# Shaping a nanobody against a bacterial DUF2958 protein

The target was a bacterial DUF2958 domain-containing protein: MAKLPALGSTSEIRDPIVQVKWFTPDSNWTWWVIEYDPESHIGYGLVHGLEQEFGTFYLDEVEEIRGSLGLPVERDLQFDPQPVSQVMNRA

The starting nanobody, numbered sequentially along its chain: QVQLQESGGGLVQAGGSLRLSCAASGRTDSLNAMGWFRQAPGKEREFVAAVYVLYGLTYYADSVKGRFTISRDNAKNTVFLQMNSLKPEDTAVYYCAGSVSNRYPATEEQYTYWGKGTQVTVSS

Co-folded model of the target and the binder:
């Protein structure tokens, strides 16, 4: 994860920018990453799974996830940064 | 500068329902979240429910999930707490709160604005 906003740095922005999209290619989970700390490996963003929730997540745990075909989480290399409101309720 | 005014509290029998309202006025465009907290006598104030103003996402304390529903009227900057299947342990002063932060809204420290509270009493 390159230079993303630090944890907490977008806390008073009404509609912050999603910087990175991580997703399960063989399942229905997406991490819309807004902030990331490379030392703790903690990210903050919108997590879409059974429901959509804002929260923190530990990247090392995300990297261990495997979907129904045994595939790991992938970074969407074609994702353009955009406001959370533009990705809300997308799968 | 935001003012919050709760209403709808009162006395109700166990198993009954109440609907709380919270009207926000002033610089409400600064709010990212609105929520409800409660404080029973001799206990610390605890999170009940919250909603993100822009996105409509909702959060609930485990103790109220399935019984309480938070909603809002976007046109009037008003949030509601529908409380069903009330229990004596729900007895508390209920506070409306507003936050300028987009952080996880279950954290009391994220909230800048507070109402004066409304008493809810559930008798057995």
């Amino acid at each position: 994860m390159a230079k993303l906003p630090a944890l907490g740095s977008t806390s008073e922005i009404r509609d912050p920018i999603v910087q990175v999209k991580w997703f399960t290619p063989d399942s229905n989970w997406t991490w819309w990453v807004i902030e990331y700390d490379p030392e703790s490996h903690i990210g903050y963003g919108l997590v879409h799974g059974l429901e959509q929730e804002f929260g923190t997540f530990y990247l090392d745990e995300v990297e261990e996830i495997r979907g129904s075909l045994g595939l790991p989480v992938e970074r969407d290399l074609q994702f353009d940064p955009q406001p959370v409101s533009q990705v809300m309720n997308r799968a | 500068q935001v003012q919050l005014q709760e209403s709808g509290g009162g006395l109700v029998q166990a198993g009954g329902s109440l609907r709380l309202s919270c009207a926000a006025s002033g610089r409400t465009d600064s709010l990212n979240a609105m929520g409800w907290f409660r404080q029973a006598p001799g206990k610390e104030r605890e999170f009940v429910a919250a909603v993100y103003v822009l996105y409509g996402l909702t959060y609930y304390a485990d103790s109220v999930k399935g019984r309480f529903t938070i909603s809002r009227d976007n046109a009037k900057n008003t949030v509601f707490l529908q409380m069903n299947s009330l229990k004596p342990e729900d007895t508390a002063v209920y506070y409306c709160a507003g936050s300028v932060s987009n952080r996880y809204p279950a954290t009391e420290e994220q909230y800048t604005y507070w109402g004066k509270g409304t008493q809810v009493t559930v008798s057995s």

Every structure and binding outcome here was computed rather than measured.

## CDR2 and the target's strands

Let's begin with Y59K, a mutant predicted to bind the target more strongly than the starting design. The binder's Tyr59, in CDR2, had rested against target Glu53 and hydrogen-bonded to the backbone of target Phe54. Lysine only brushed Glu53, while the binder's Asn32 gained a hydrogen bond to target Arg14. A positive charge near a glutamate may have helped, even without close contact. This mutant became the parent sequence, the one to build on and compare against.

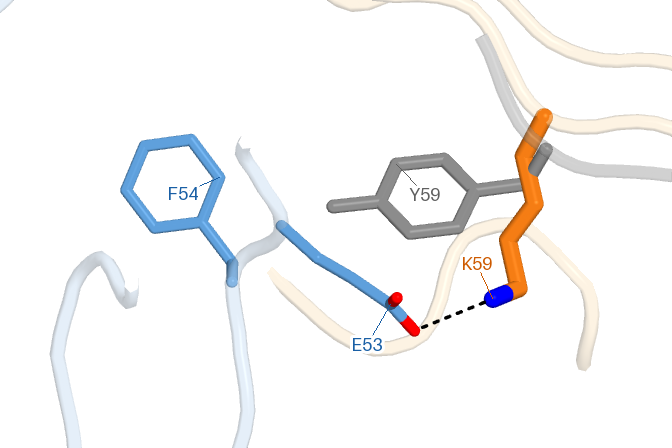
Y59K beside target Glu53 and Phe54, with the old side chain in gray, the new one in orange and target residues in blue. Throughout, dashed lines are the polar contacts of just the one model drawn; the text follows the consensus of the predictions, so the two can differ.

The predicted consequence of Y52V was weakened binding. The binder's Tyr52 had leaned on target Phe54, and the shorter valine made no lasting contact. CDR3 also rearranged, with its Asn102 losing contacts to target Thr10 and Ser11. The tyrosine's reach probably mattered, and we kept it.

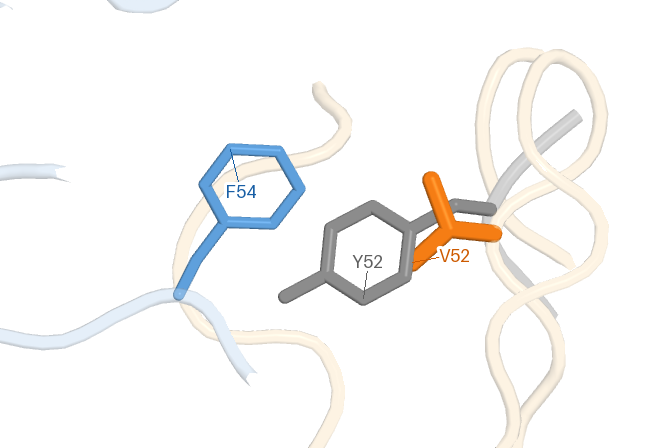
Y52V with target Phe54.

## Around the target's Thr10 to Arg14 loop

With N32S+V53A, the binder's engagement with the target was expected to be impaired. Asn32 in CDR1 had hydrogen-bonded to target Arg14 and the Glu12 backbone, whereas serine merely grazed the loop. Binder position 53 hardly met Arg14 as either valine or alanine, and the binder's Tyr55 lost its hydrogen bond to target Asp15. The lost polar contacts offered a plausible explanation, though we could not separate the substitutions. Neither was kept.

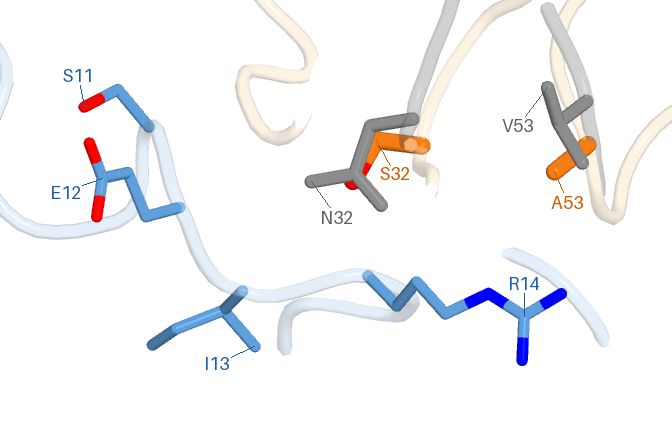
N32S+V53A near target Ser11, Glu12, Ile13 and Arg14.

Once N102I was made, the modelled interaction was undermined. Asn102 in CDR3 had hydrogen-bonded to the backbone of target Thr10 and Ile13. Isoleucine kept the main-chain bond with target Ser11 and settled against Pro16 and Phe54, but its side chain cannot form hydrogen bonds. Hydrophobic contact was apparently a poor trade here, so asparagine stayed.

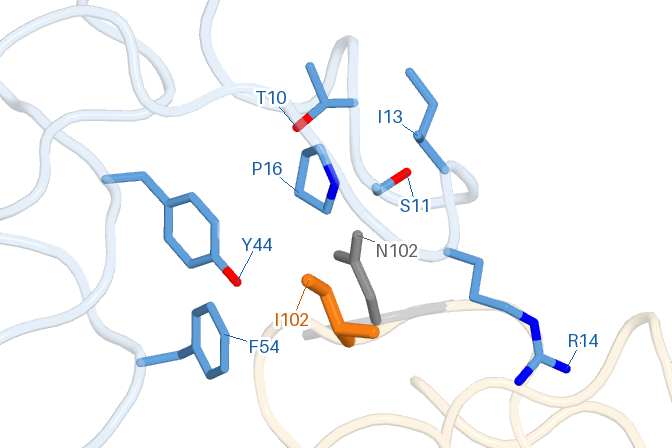
N102I among target Thr10, Ser11, Ile13, Pro16 and Phe54.

As a variant of the parent sequence, S30Q+N32D was a stronger predicted binder. In CDR1, position 30 went from skimming target Arg14 to having no stable contact, while Asp32 formed a salt bridge with that arginine. There were losses too: the binder's Asp29 and Leu31 gave up backbone hydrogen bonds to Arg14, and its Val100 left target Glu12. The charge pair was the tempting explanation, but neither substitution was tested alone. We carried both forward.

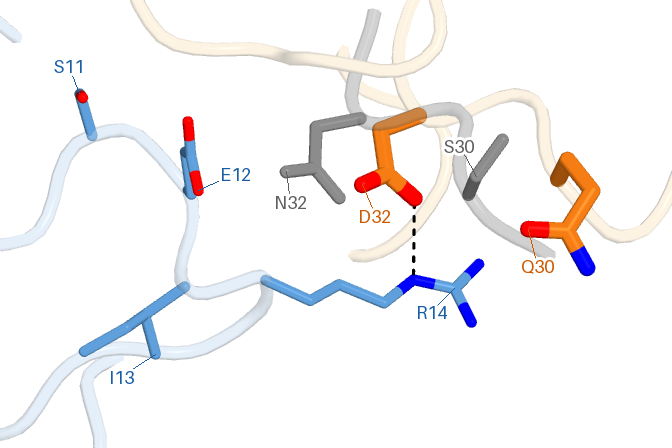
S30Q+N32D near target Glu12, Ile13 and Arg14.

For L31Y, the computed consequence was weakened binding. The binder's Leu31 had only grazed target Arg14, and tyrosine restored a backbone hydrogen bond to it. Notice that this bond did not involve the new ring. The contacts left the decline unexplained, and leucine remained.

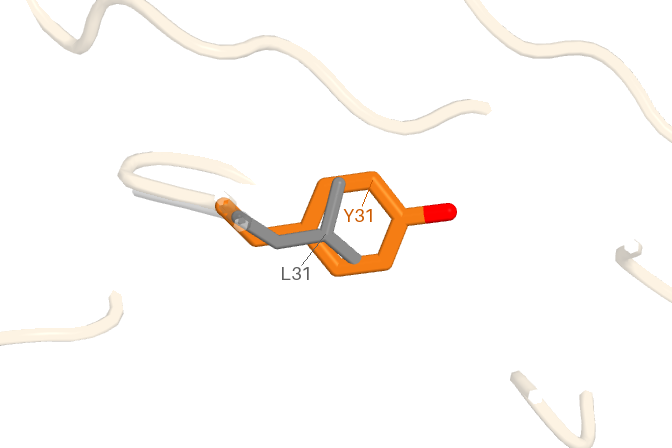
L31Y in close-up, with no target residue near enough to be drawn.

## The patch around target Phe54 and Met88

If the binder took on L57Y, its engagement was predicted to be severely impaired. Leu57 in CDR2 had nestled against target Gln52 and Phe54 on a strand and Met88 on a helix. With tyrosine, no reliable bound arrangement emerged. A larger, more polar side chain may have fitted poorly, but we had no contacts to check that against.

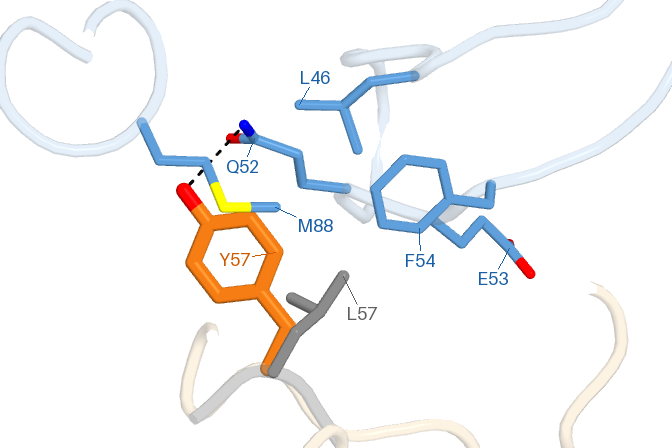
L57Y with target Leu46, Gln52, Phe54 and Met88.

Once L57G was made, the predicted interaction was badly undermined. Again, the binder could not be placed with confidence. Glycine removes the side chain and loosens the backbone, and either effect could have cost the binder its hold on this largely hydrophobic patch.

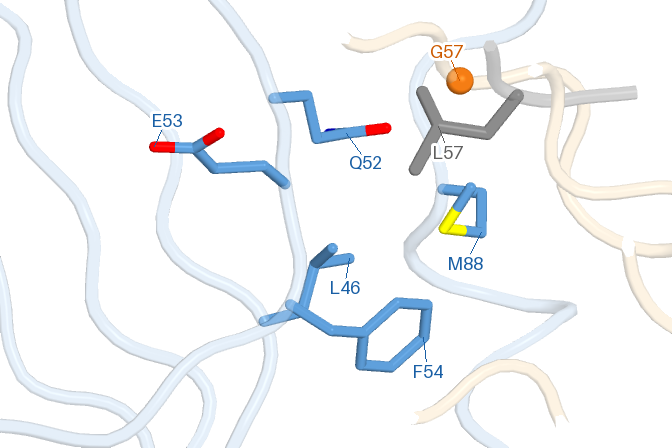
L57G with target Leu46, Gln52, Phe54 and Met88.

The L57V mutant was a much weaker predicted binder than the parent sequence. Valine still touched target Met88 but no longer reached Gln52 or Phe54. Taken together, these mutants suggested that hydrophobicity was not enough, and that leucine's length and shape mattered. We kept Leu57.

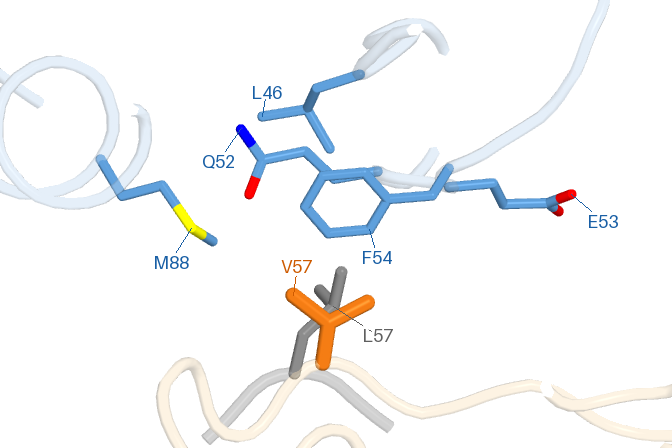
L57V with target Gln52, Phe54 and Met88.

## CDR1 and CDR3, at and beside the contact surface

The predicted consequence of A33I was strengthened binding. Neither alanine nor isoleucine at this CDR1 position held any contact with the target. Yet the binder's Asp29 and Leu31 regained their backbone hydrogen bonds to target Arg14, and its Asn102 bonded to the Thr10 backbone, although Leu57 slipped off target Met88. Perhaps the bulkier side chain braced the binding loops from within. This mutant became the parent sequence.

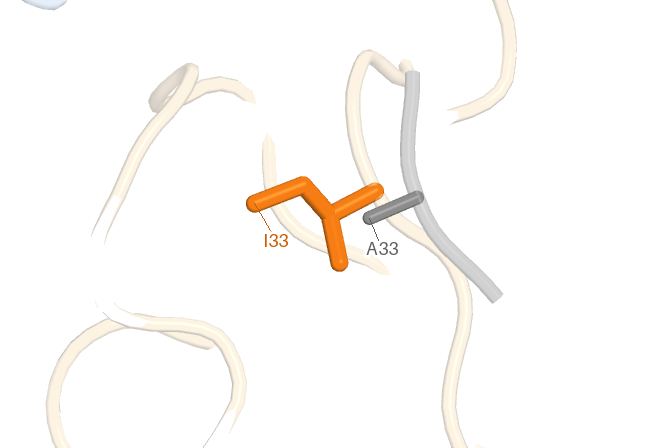
A33I in close-up, with no target residue near enough to be drawn.

With Y52I+R103I, engagement was expected to be greatly impaired. Ile52 still met target Phe54, as the tyrosine had. In CDR3, however, Arg103 had formed a salt bridge with target Glu35 and a hydrogen bond to Thr10. Isoleucine lost both and lay against target Pro16, Ile34, Tyr44 and Phe54. The binder shifted, and several of its contacts with Arg14 disappeared. The missing charge was a reasonable suspect, though either substitution could have contributed. We dropped the pair.

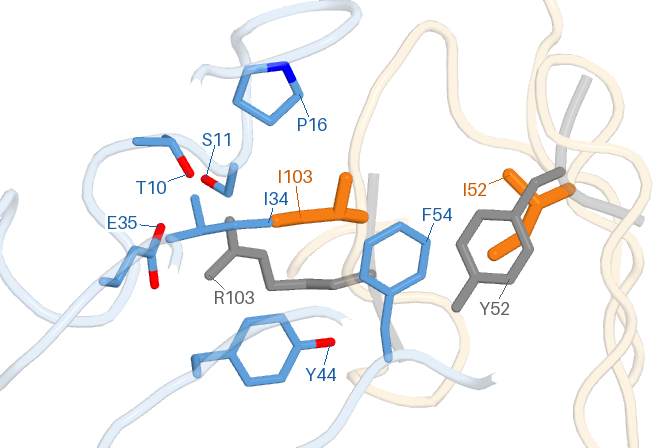
Y52I+R103I with target Thr10, Pro16, Glu35, Tyr44 and Phe54.

Once T107V was made, the modelled interaction was about as good as in the parent sequence. This CDR3 position had no sustained target contact before or after, so exchanging a hydroxyl for a methyl group presumably changed little. It was not adopted.

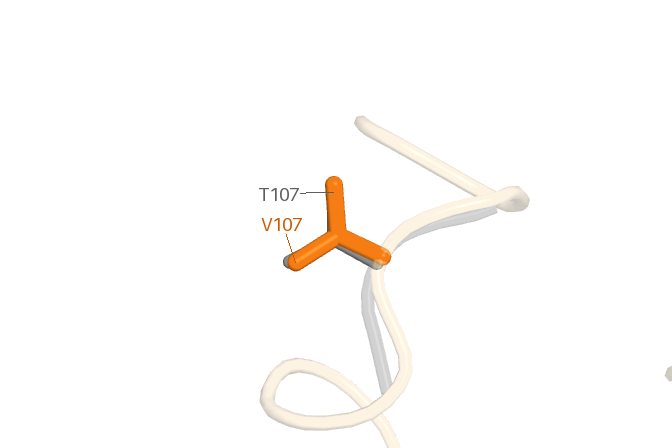
T107V in close-up, with no target residue near enough to be drawn.

As a variant of the parent sequence, T107V+T112N was predicted to be about equally effective. Position 112, also in CDR3, stayed clear of the target as threonine or asparagine, and so did position 107. The parent sequence stood.

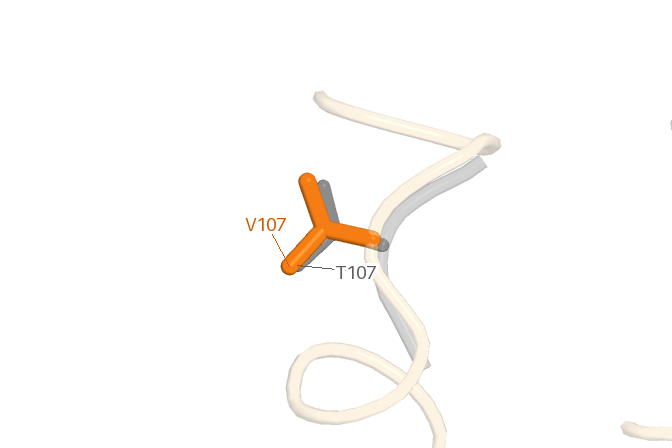
T107V from this double mutant, with no target residue near enough to be drawn.

## Where CDR2 and CDR3 meet the target's strands

The computed consequence of L57F+Y104I was sharply weakened binding. The binder's Phe57 kept leucine's contacts with target Gln52 and Phe54 and added Leu46 and Met88. In CDR3, Tyr104 had lightly touched target Tyr44 and Thr56, and isoleucine lost that touch. The binder's Leu31 also lost its bond to Arg14, and Lys59 lost a salt bridge it had by then formed with target Glu53. Broader packing at one position had not ensured a better design, though the pair alone could not tell us which substitution was responsible. Neither was retained.

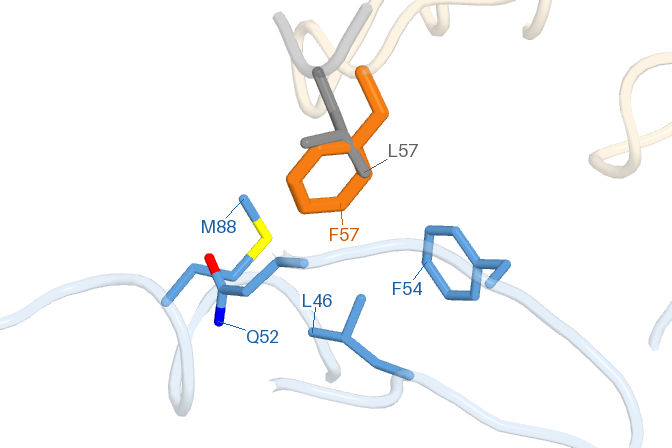
L57F from this double mutant, with target Leu46, Gln52, Phe54 and Met88.

If the binder took on T112N alone, its engagement was expected to be roughly preserved. As in the earlier pair, neither side chain made a lasting target contact, which likely explained the indifference. We left the threonine in place.

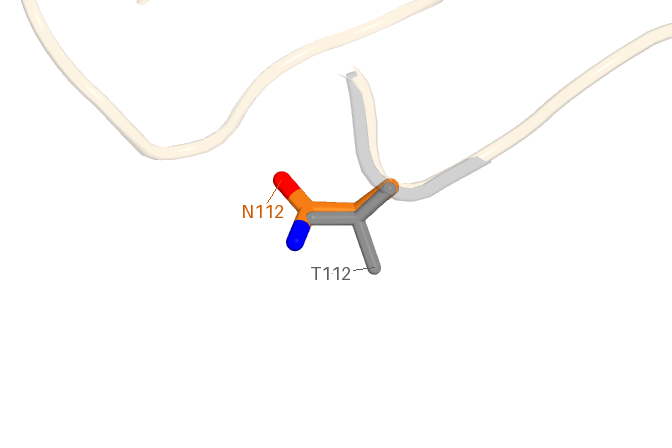
T112N in close-up, with no target residue near enough to be drawn.

Once R103Y was made, the predicted interaction was severely undermined. Tyrosine still lay against target Ser11 and Tyr44, and it hydrogen-bonded to Glu35 and the Gly8 backbone. But the salt bridge and the bond to Thr10 were gone, and the binder's neighboring Asn102 lost some of its hold on Thr10 and Ser11. A neutral hydrogen bond seemed unable to replace the charge pair, consistent with the earlier mutant carrying Ile103. Arginine stayed.

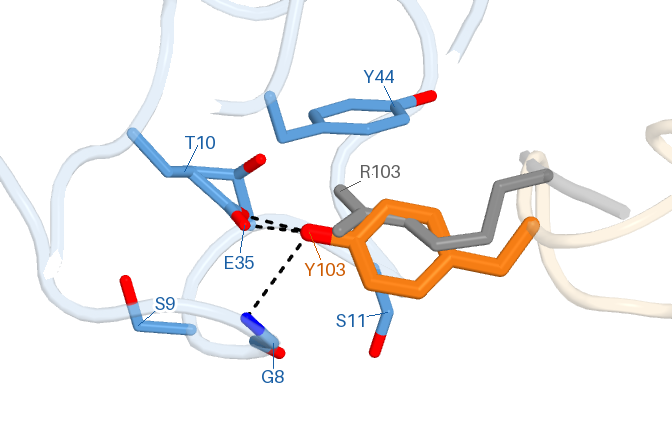
R103Y among target Gly8, Thr10, Ser11, Glu35 and Tyr44.

On its own, Y104I was a far weaker predicted binder than the parent sequence. It lost only the faint contact with target Tyr44 and Thr56, while the binder's Leu57 regained Met88. Those changes hardly explained so large a drop; the tyrosine may have supported the shape of CDR3, and we kept it. Since Y104I was this costly alone, the earlier double mutant gave us no verdict on L57F.

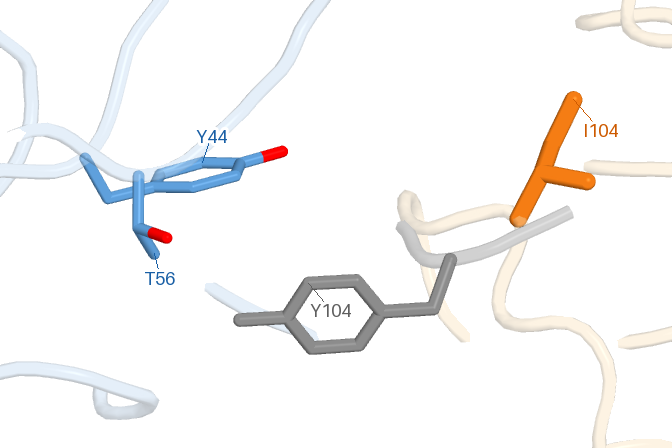
Y104I beside target Tyr44 and Thr56.

## What this target favored

The best design overall carried S30Q+N32D+A33I+Y59K: QVQLQESGGGLVQAGGSLRLSCAASGRTDQLDIMGWFRQAPGKEREFVAAVYVLYGLTKYADSVKGRFTISRDNAKNTVFLQMNSLKPEDTAVYYCAGSVSNRYPATEEQYTYWGKGTQVTVSS

It was predicted to bind far better than the starting nanobody, with moderate confidence in the modelled interface.

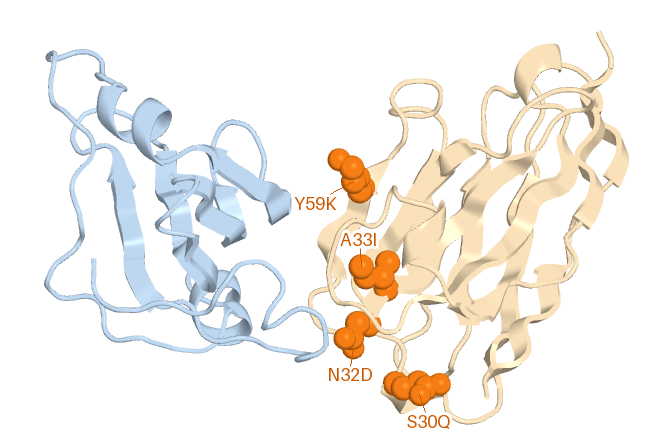
The whole final complex, with the target in pale blue, the binder in pale orange and side chains that differ from the start as orange spheres.

So what did the predictions favor? Along the target's loop, they favored polar partners: the binder's Asn102 for the Thr10 to Ile13 backbone, and Asp32, introduced together with Gln30, opposite Arg14. The target's Glu35 and Glu53 were best met by positive charges, the binder's Arg103 and Lys59.

Around target Phe54, they favored the binder's Tyr52 and the medium-sized, hydrophobic Leu57. The binder's Tyr55 linked target Arg14 and Asp15 to Phe54 and the helix bearing Met88, though it was never varied, and neither was the neighboring Leu54. With little or no target contact, the binder's Ile33 and Tyr104 were also preferred, possibly as loop supports, while the substitutions at 107 and 112 made little difference.

The predictions argued against shrinking binder positions 52 or 57, putting tyrosine at 31 or 57, putting isoleucine at 104, and giving up the amide at 102 or the charge at 103 in exchange for more packing.